# Editing a minibinder against an antibiotic biosynthesis monooxygenase

The target was an antibiotic biosynthesis monooxygenase from Oceanospirillaceae, possibly just one domain of it.

Target sequence: MAEKFVIFVALKPESLLDLHELAKRMRIEALKNSACHHYEYHIHDNVRVIRFDQQWESGYSISDEHQNLIDQMIAASAVYDKIDQPKP

Starting binder sequence: LRGYKSIADLIEALIEDYIRKERPSPERARLLRRVERIVRRRYGHVNVEDYSEEALTGVAVAAAAFLAAGGEISLEDFLDFVDEMLGLR

Co-folded model of the target and the binder:
């Protein structure tokens, strides 16, 4: 059974992290993972918000590198919220 | 997020929670309360029940970003994003 979800991230005002490069690397790592069915992101620079649209095999695990990139994003964020999306 | 009736109620609650917890300067608090009046006019009749959890969470996250930015995100950009999430463009 696949899990489909969205993650919204709002960047801390003081962060100098290159969110475009970090999000790109996160997608690359996700797409190397056979459990990943979908991984896209949408960056809204004017409001410093990123939306990730993801779909994974249930019970999936991610690589250490992918987790490290997630940790970097969380550290740079004021908000990191996950929304589960049931498919029609 | 479903505990609010209107989008204005949702955004106002986030602003008031920010003011209570972060205790911004009196000048910033006055600015934010002016933003509340603008939000009330714009979204007071826009019902939360009409929108997906995804749209409502996008609004809430954008409000948090706007509040955290300390003036670096314009009200105009914030409201444009909210309109986009709600399909009101």
């Amino acid at each position: 059974m696949a899990e489909k979800f969205v993650i919204f991230v709002a960047l801390k005002p003081e962060s100098l992290l290159d969110l475009h490069e970090l999000a790109k690397r996160m997608r690359i790592e996700a797409l190397k993972n056979s459990a990943c069915h979908h991984y896209e992101y949408h960056i809204h620079d004017n409001v410093r918000v990123i939306r990730f649209d993801q779909q994974w095999e249930s019970g999936y695990s991610i690589s250490d590198e992918h987790q490290n990139l997630i940790d970097q994003m969380i550290a740079a964020s004021a908000v990191y919220d996950k929304i589960d999306q049931p498919k029609p | 997020l479903r505990g609010y009736k209107s989008i204005a109620d949702l955004i106002e609650a986030l602003i008031e929670d920010y003011i209570r917890k972060e205790r911004p300067s009196p000048e910033r608090a006055r600015l934010l309360r002016r933003v509340e009046r603008i939000v009330r006019r714009r979204y007071g009749h826009v019902n939360v029940e009409d929108y997906s959890e995804e749209a409502l969470t996008g609004v809430a996250v954008a409000a948090a970003a706007f509040l955290a930015a300390g003036g670096e995100i314009s009200l105009e950009d914030f409201l444009d994003f909210v309109d986009e999430m709600l399909g009101l463009r």

All structures and binding effects here are model predictions, and experiments might show something different.

## Design 1: G58A

G58A left predicted binding essentially unchanged from the starting sequence. In the binder's third helix, G58 only grazed F8 on a target strand. Alanine's methyl group packed against that ring, but binder E53 lost its contact with target I83, perhaps offsetting the gain. The starting sequence remained the parent.

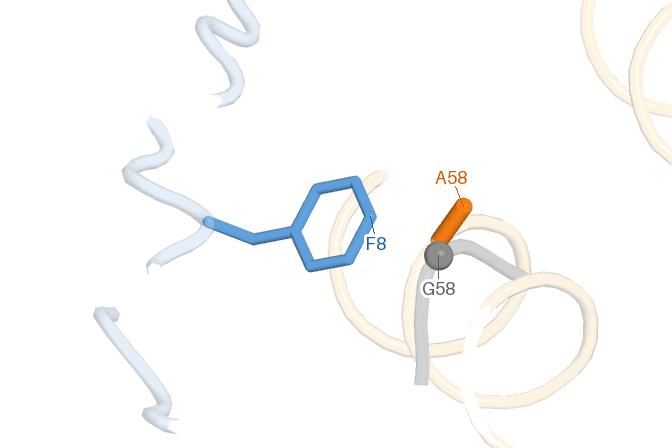
G58A beside target F8, with the old side chain in gray, the new one in orange and target residues in blue. Throughout, dashed lines are the polar contacts of just the one model drawn; only those that persist from model to model count as bonds in the text.

## Design 2: I73L and F81I

With I73L and F81I, the binder was predicted to bind less readily, and neither edit was kept. Binder I73, in the loop before helix 4, had packed against target V47 and R48, while F81, in helix 4, lay against target H44 and V47. The variant could not be placed with confidence. Both replacements were hydrophobic, so this patch may require a particular shape, though either edit could have been responsible.

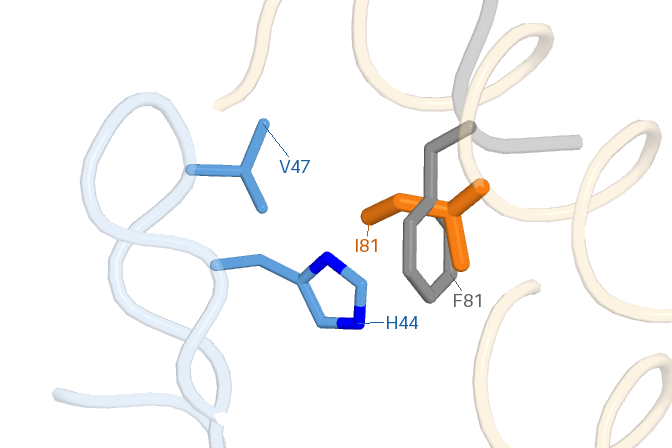
F81I with target H44 and V47.

## Design 3: A60K and S74P

The A60K and S74P variant likely engaged the target more strongly. A60 in helix 3 had made no lasting contact, whereas the long, positively charged lysine formed a salt bridge with target D81. Loop position 74 had no persistent partner as either serine or proline. The salt bridge was the visible explanation, but proline may also have helped by stiffening the loop. Both edits entered the parent sequence.

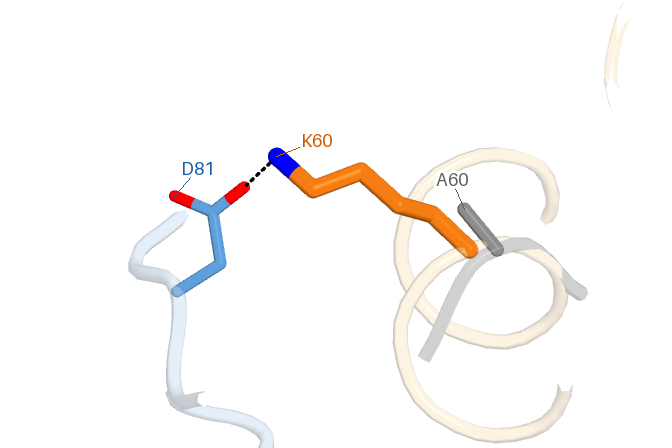
A60K with target D81.

## Design 4: K60L and A65L

K60L with A65L was a large predicted regression, and both were dropped. No reliable binding arrangement emerged. Leucine at 60 removed the charge that had paired with target D81. A65, also in helix 3, had lightly touched target A10, V47 and V49, where a leucine might have been too bulky. The two effects could not be separated.

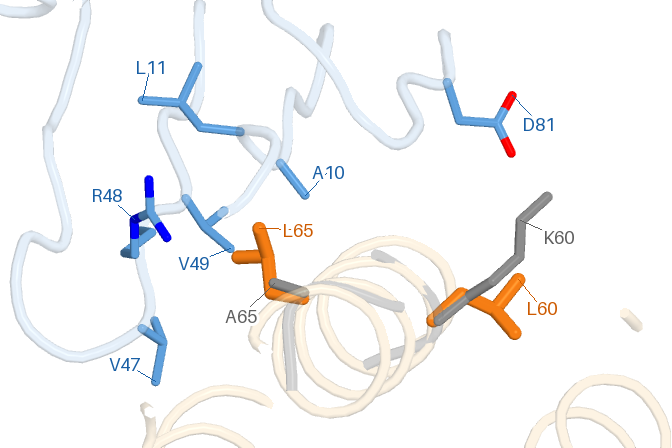
A65L and K60L laid onto the earlier design's pose, with target A10, L11, V47, R48, V49 and D81.

## Design 5: A68V

After A68V, the binder was expected to bind more readily, and the edit was carried forward. This helix 3 position brushed target P13 and A78 both before and after, so the contacts did not explain the gain. Valine may simply have offered more nonpolar surface to these small hydrophobic neighbors.

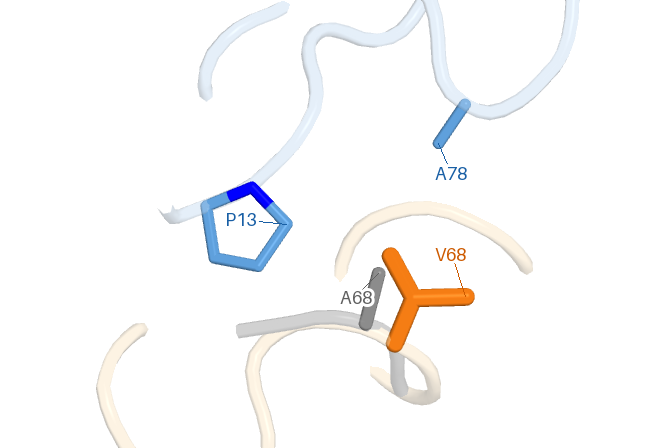
A68V with target P13 and A78.

## Design 6: K60R

The K60R variant's engagement likely held steady. Arginine preserved the salt bridge to target D81, suggesting that either long, positive side chain could serve. Packing was lost between binder T57 and target D81, and between binder A64 and target V79. The parent sequence kept its lysine.

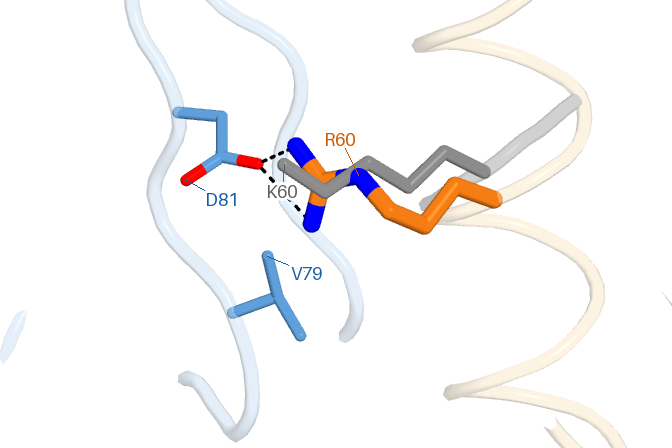
K60R with target V79 and D81.

## Design 7: D77N

D77N was a predicted improvement and joined the parent sequence. In helix 4, D77 had packed against N46 in a target loop. Asparagine retained that contact and added a hydrogen bond to the N46 backbone, plausibly because its amide can donate a hydrogen bond, which a charged aspartate cannot. Along helix 3, V61 gained packing with target V9 and D81, and V68 with target A78, although A64 lost its packing with target V79.

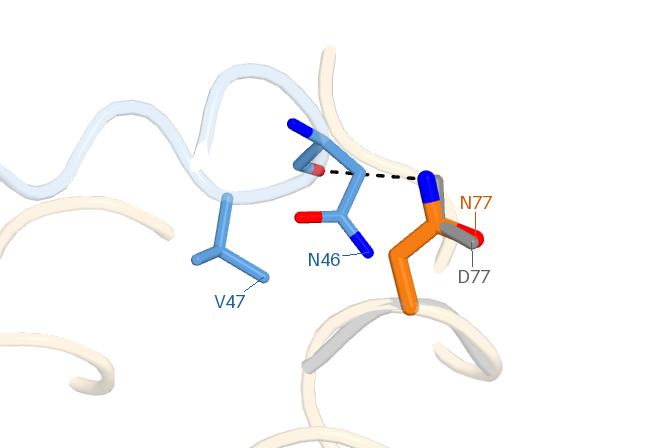
D77N with target N46 and V47.

## Design 8: G58A

With G58A on this parent sequence, the binder was predicted to bind about as before. Alanine again packed against target F8. Meanwhile, binder V61, V68 and M85 lost their packing with target V9, A78 and F8, respectively, so the edit seemed to trade contacts. It was not adopted.

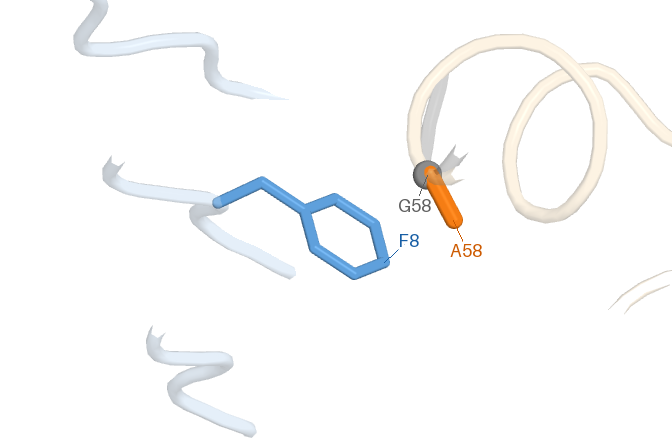
G58A with target F8.

## Design 9: F78L

The F78L variant's hold on the target likely stayed the same. Both phenylalanine and leucine at this helix 4 position only skimmed target V47, suggesting that the aromatic ring mattered little to the interface. Binder V61 lost its packing with target V9, and the parent sequence stood.

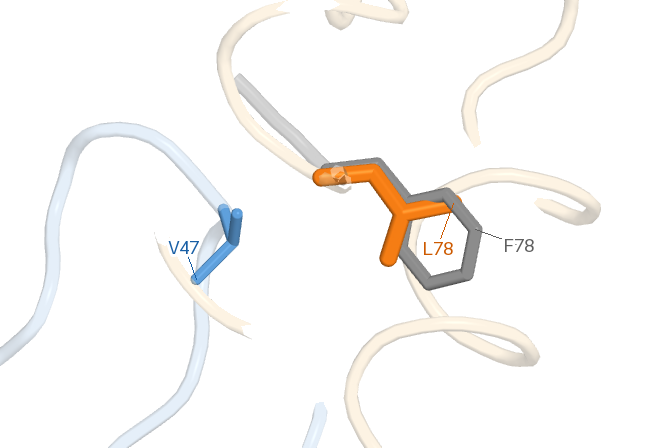
F78L with target V47.

## Design 10: G58A and F78L

Combining G58A and F78L brought no real change in predicted binding. Binder A58 packed against target F8, and L78 remained marginal beside target V47. Packing of binder V61 with target V9, and of binder M85 with target F8, disappeared. The pair behaved much as each edit had alone, and neither was retained.

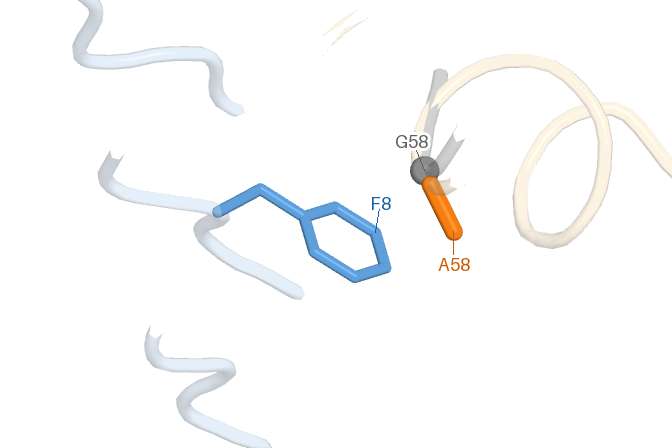
G58A with target F8.

## Design 11: E72H and F81Y

With E72H and F81Y, the binder was expected to bind far less readily, and both were discarded. Binder loop residue E72 had packed against target R48 and formed a salt bridge with it; histidine, lacking the negative charge, made no stable contact. Y81 still packed against target H44 and V47. Binder V61 and M85 also lost their packing with target V9 and F8, respectively. The broken salt bridge was the obvious suspect, but a cost from tyrosine's hydroxyl could not be excluded.

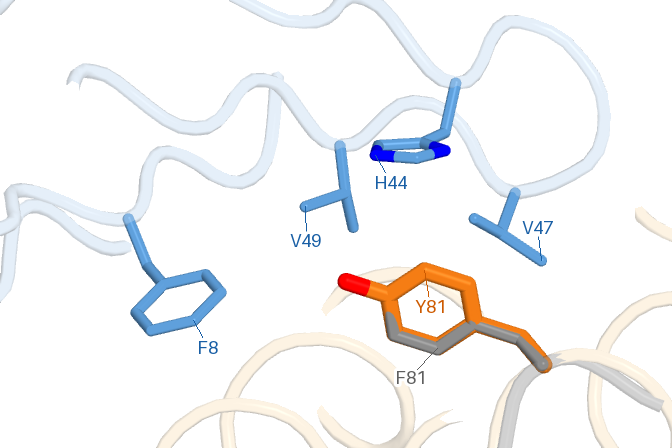
F81Y with target F8, H44, V47 and V49.

## Design 12: G58K and V68E

Engagement by the G58K and V68E variant likely faded sharply, and the parent sequence was left alone. The model found no convincing placement. Binder G58 had sat beside target F8, and V68 had packed against target A78. Both edits put long, charged side chains against nonpolar surface, so crowding or the cost of burying charge at either site could explain the loss.

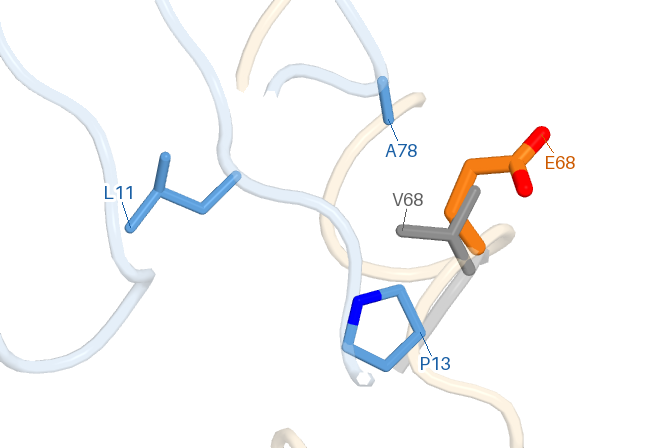
V68E with target L11, P13 and A78.

## Design 13: G58A and A64I

G58A with A64I improved predicted binding, and both were carried forward. A58 packed against target F8 as before. Farther along helix 3, A64 had scarcely reached target V79, whereas the larger isoleucine packed against it. Binder V61 also gained packing with V79, while M85 lost its contact with target F8. Since G58A alone had been neutral on the same parent sequence, the gain probably came from I64 filling space over V79, possibly in cooperation with A58.

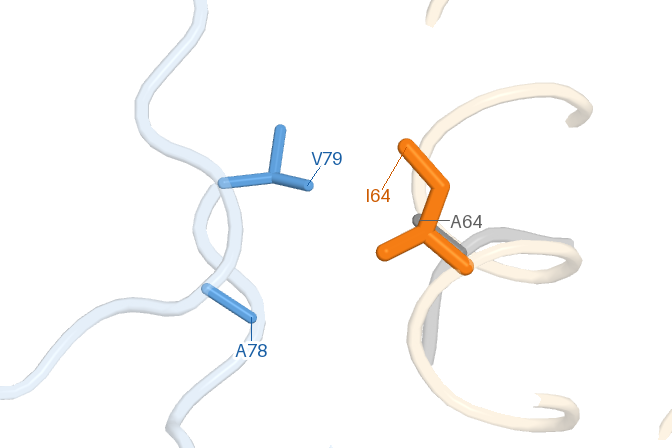
A64I with target A78 and V79.

## Design 14: E54D and A58V

With E54D and A58V, the binder was predicted to bind less readily, so neither was kept. In helix 3, D54 preserved glutamate's salt bridge to target R51 and hydrogen bond to target Q85, but the shorter side chain no longer packed against target F8 and R51. V58 still lay against F8. Binder T57, V61 and N77 lost packing with target D81, V79 and N46, respectively. Lost reach at 54 or extra bulk at 58 could have loosened the fit.

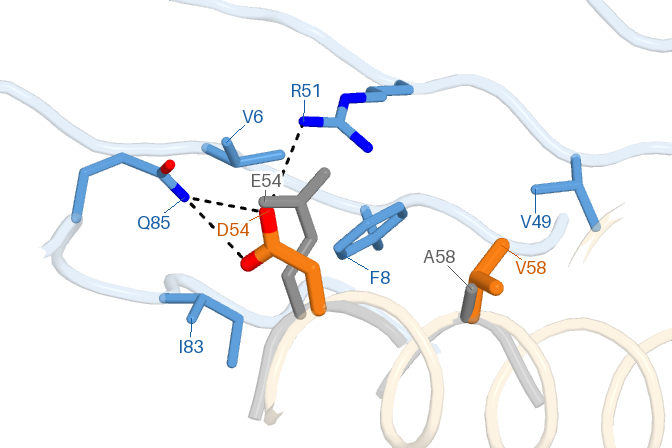
E54D and A58V with target V6, F8, V49, R51, I83 and Q85.

## Design 15: A65V

The A65V variant's engagement likely weakened greatly, and the edit was rejected. Binder A65 had lightly touched target A10, V47, R48 and V49. Valine packed against A10, but binder V61 lost its own contact there, and E54 lost its packing with target F8 and R51. The larger side chain probably wedged helix 3 away from the target, consistent with the earlier decline when A65L was present.

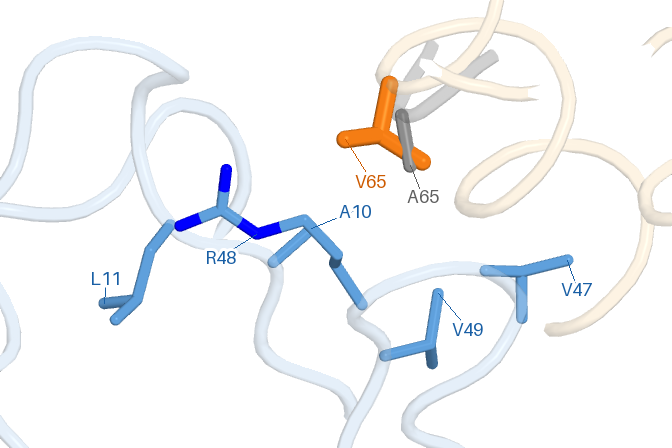
A65V with target A10, L11, V47, R48 and V49.

## Design 16: K60N and V61E

K60N with V61E was a large predicted regression, and both were set aside. There was no trustworthy model of the complex. Asparagine could not replace lysine's salt bridge to target D81, and glutamate put a charge where binder V61 had nestled among target F8, A10, V49 and V79. Either change could have been costly.

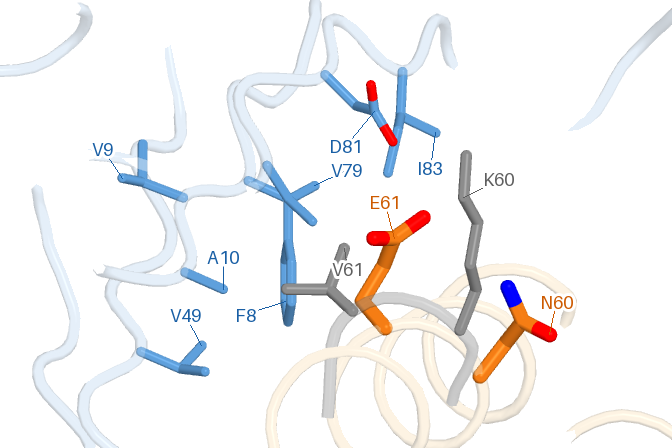
V61E and K60N with target F8, V9, A10, V49, V79, D81 and I83.

## The final sequence

Design 13 was the best overall, carrying G58A, A60K, A64I, A68V, S74P and D77N. Its interface was modelled with confidence, and its predicted binding was far better than that of the starting sequence.

Final binder sequence: LRGYKSIADLIEALIEDYIRKERPSPERARLLRRVERIVRRRYGHVNVEDYSEEALTAVKVAAIAFLVAGGEIPLENFLDFVDEMLGLR

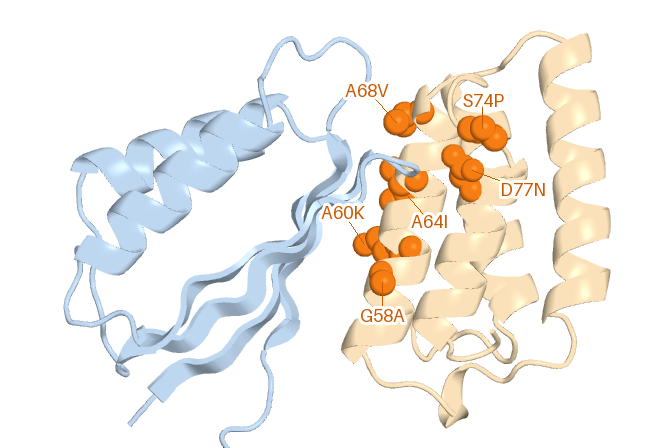
The whole final complex, with the target in pale blue, the binder in pale orange and side chains that differ from the start as orange spheres.

## What this target wants from a binder

The predictions favored a helix laid closely against the target's nonpolar strand surface. Binder V61 sat over target F8, A10, V49 and V79, flanked by T57 and A58 against F8, with E53 and T57 against I83. Larger hydrophobic residues suited positions 64 and 68, where isoleucine met target V79 and valine met target P13. Position 65 appeared to need alanine's small size.

Around that patch, the favored designs paired complementary charges: binder E54 with target R51, lysine or arginine at 60 with target D81, and binder E72 with target R48. E54 also hydrogen-bonded to target Q85. Beside the target's N46 and V47 loop, the predictions favored a neutral amide at 77, and the best design retained hydrophobic I73 and aromatic F81. Position 78 tolerated leucine.

The clearest thing to avoid was extra bulk at 65. Paired edits also argued, less decisively, against charge at 58, 61 or 68, removing the salt bridges at 60 or 72, shortening E54, enlarging A58, and reshaping I73 or F81.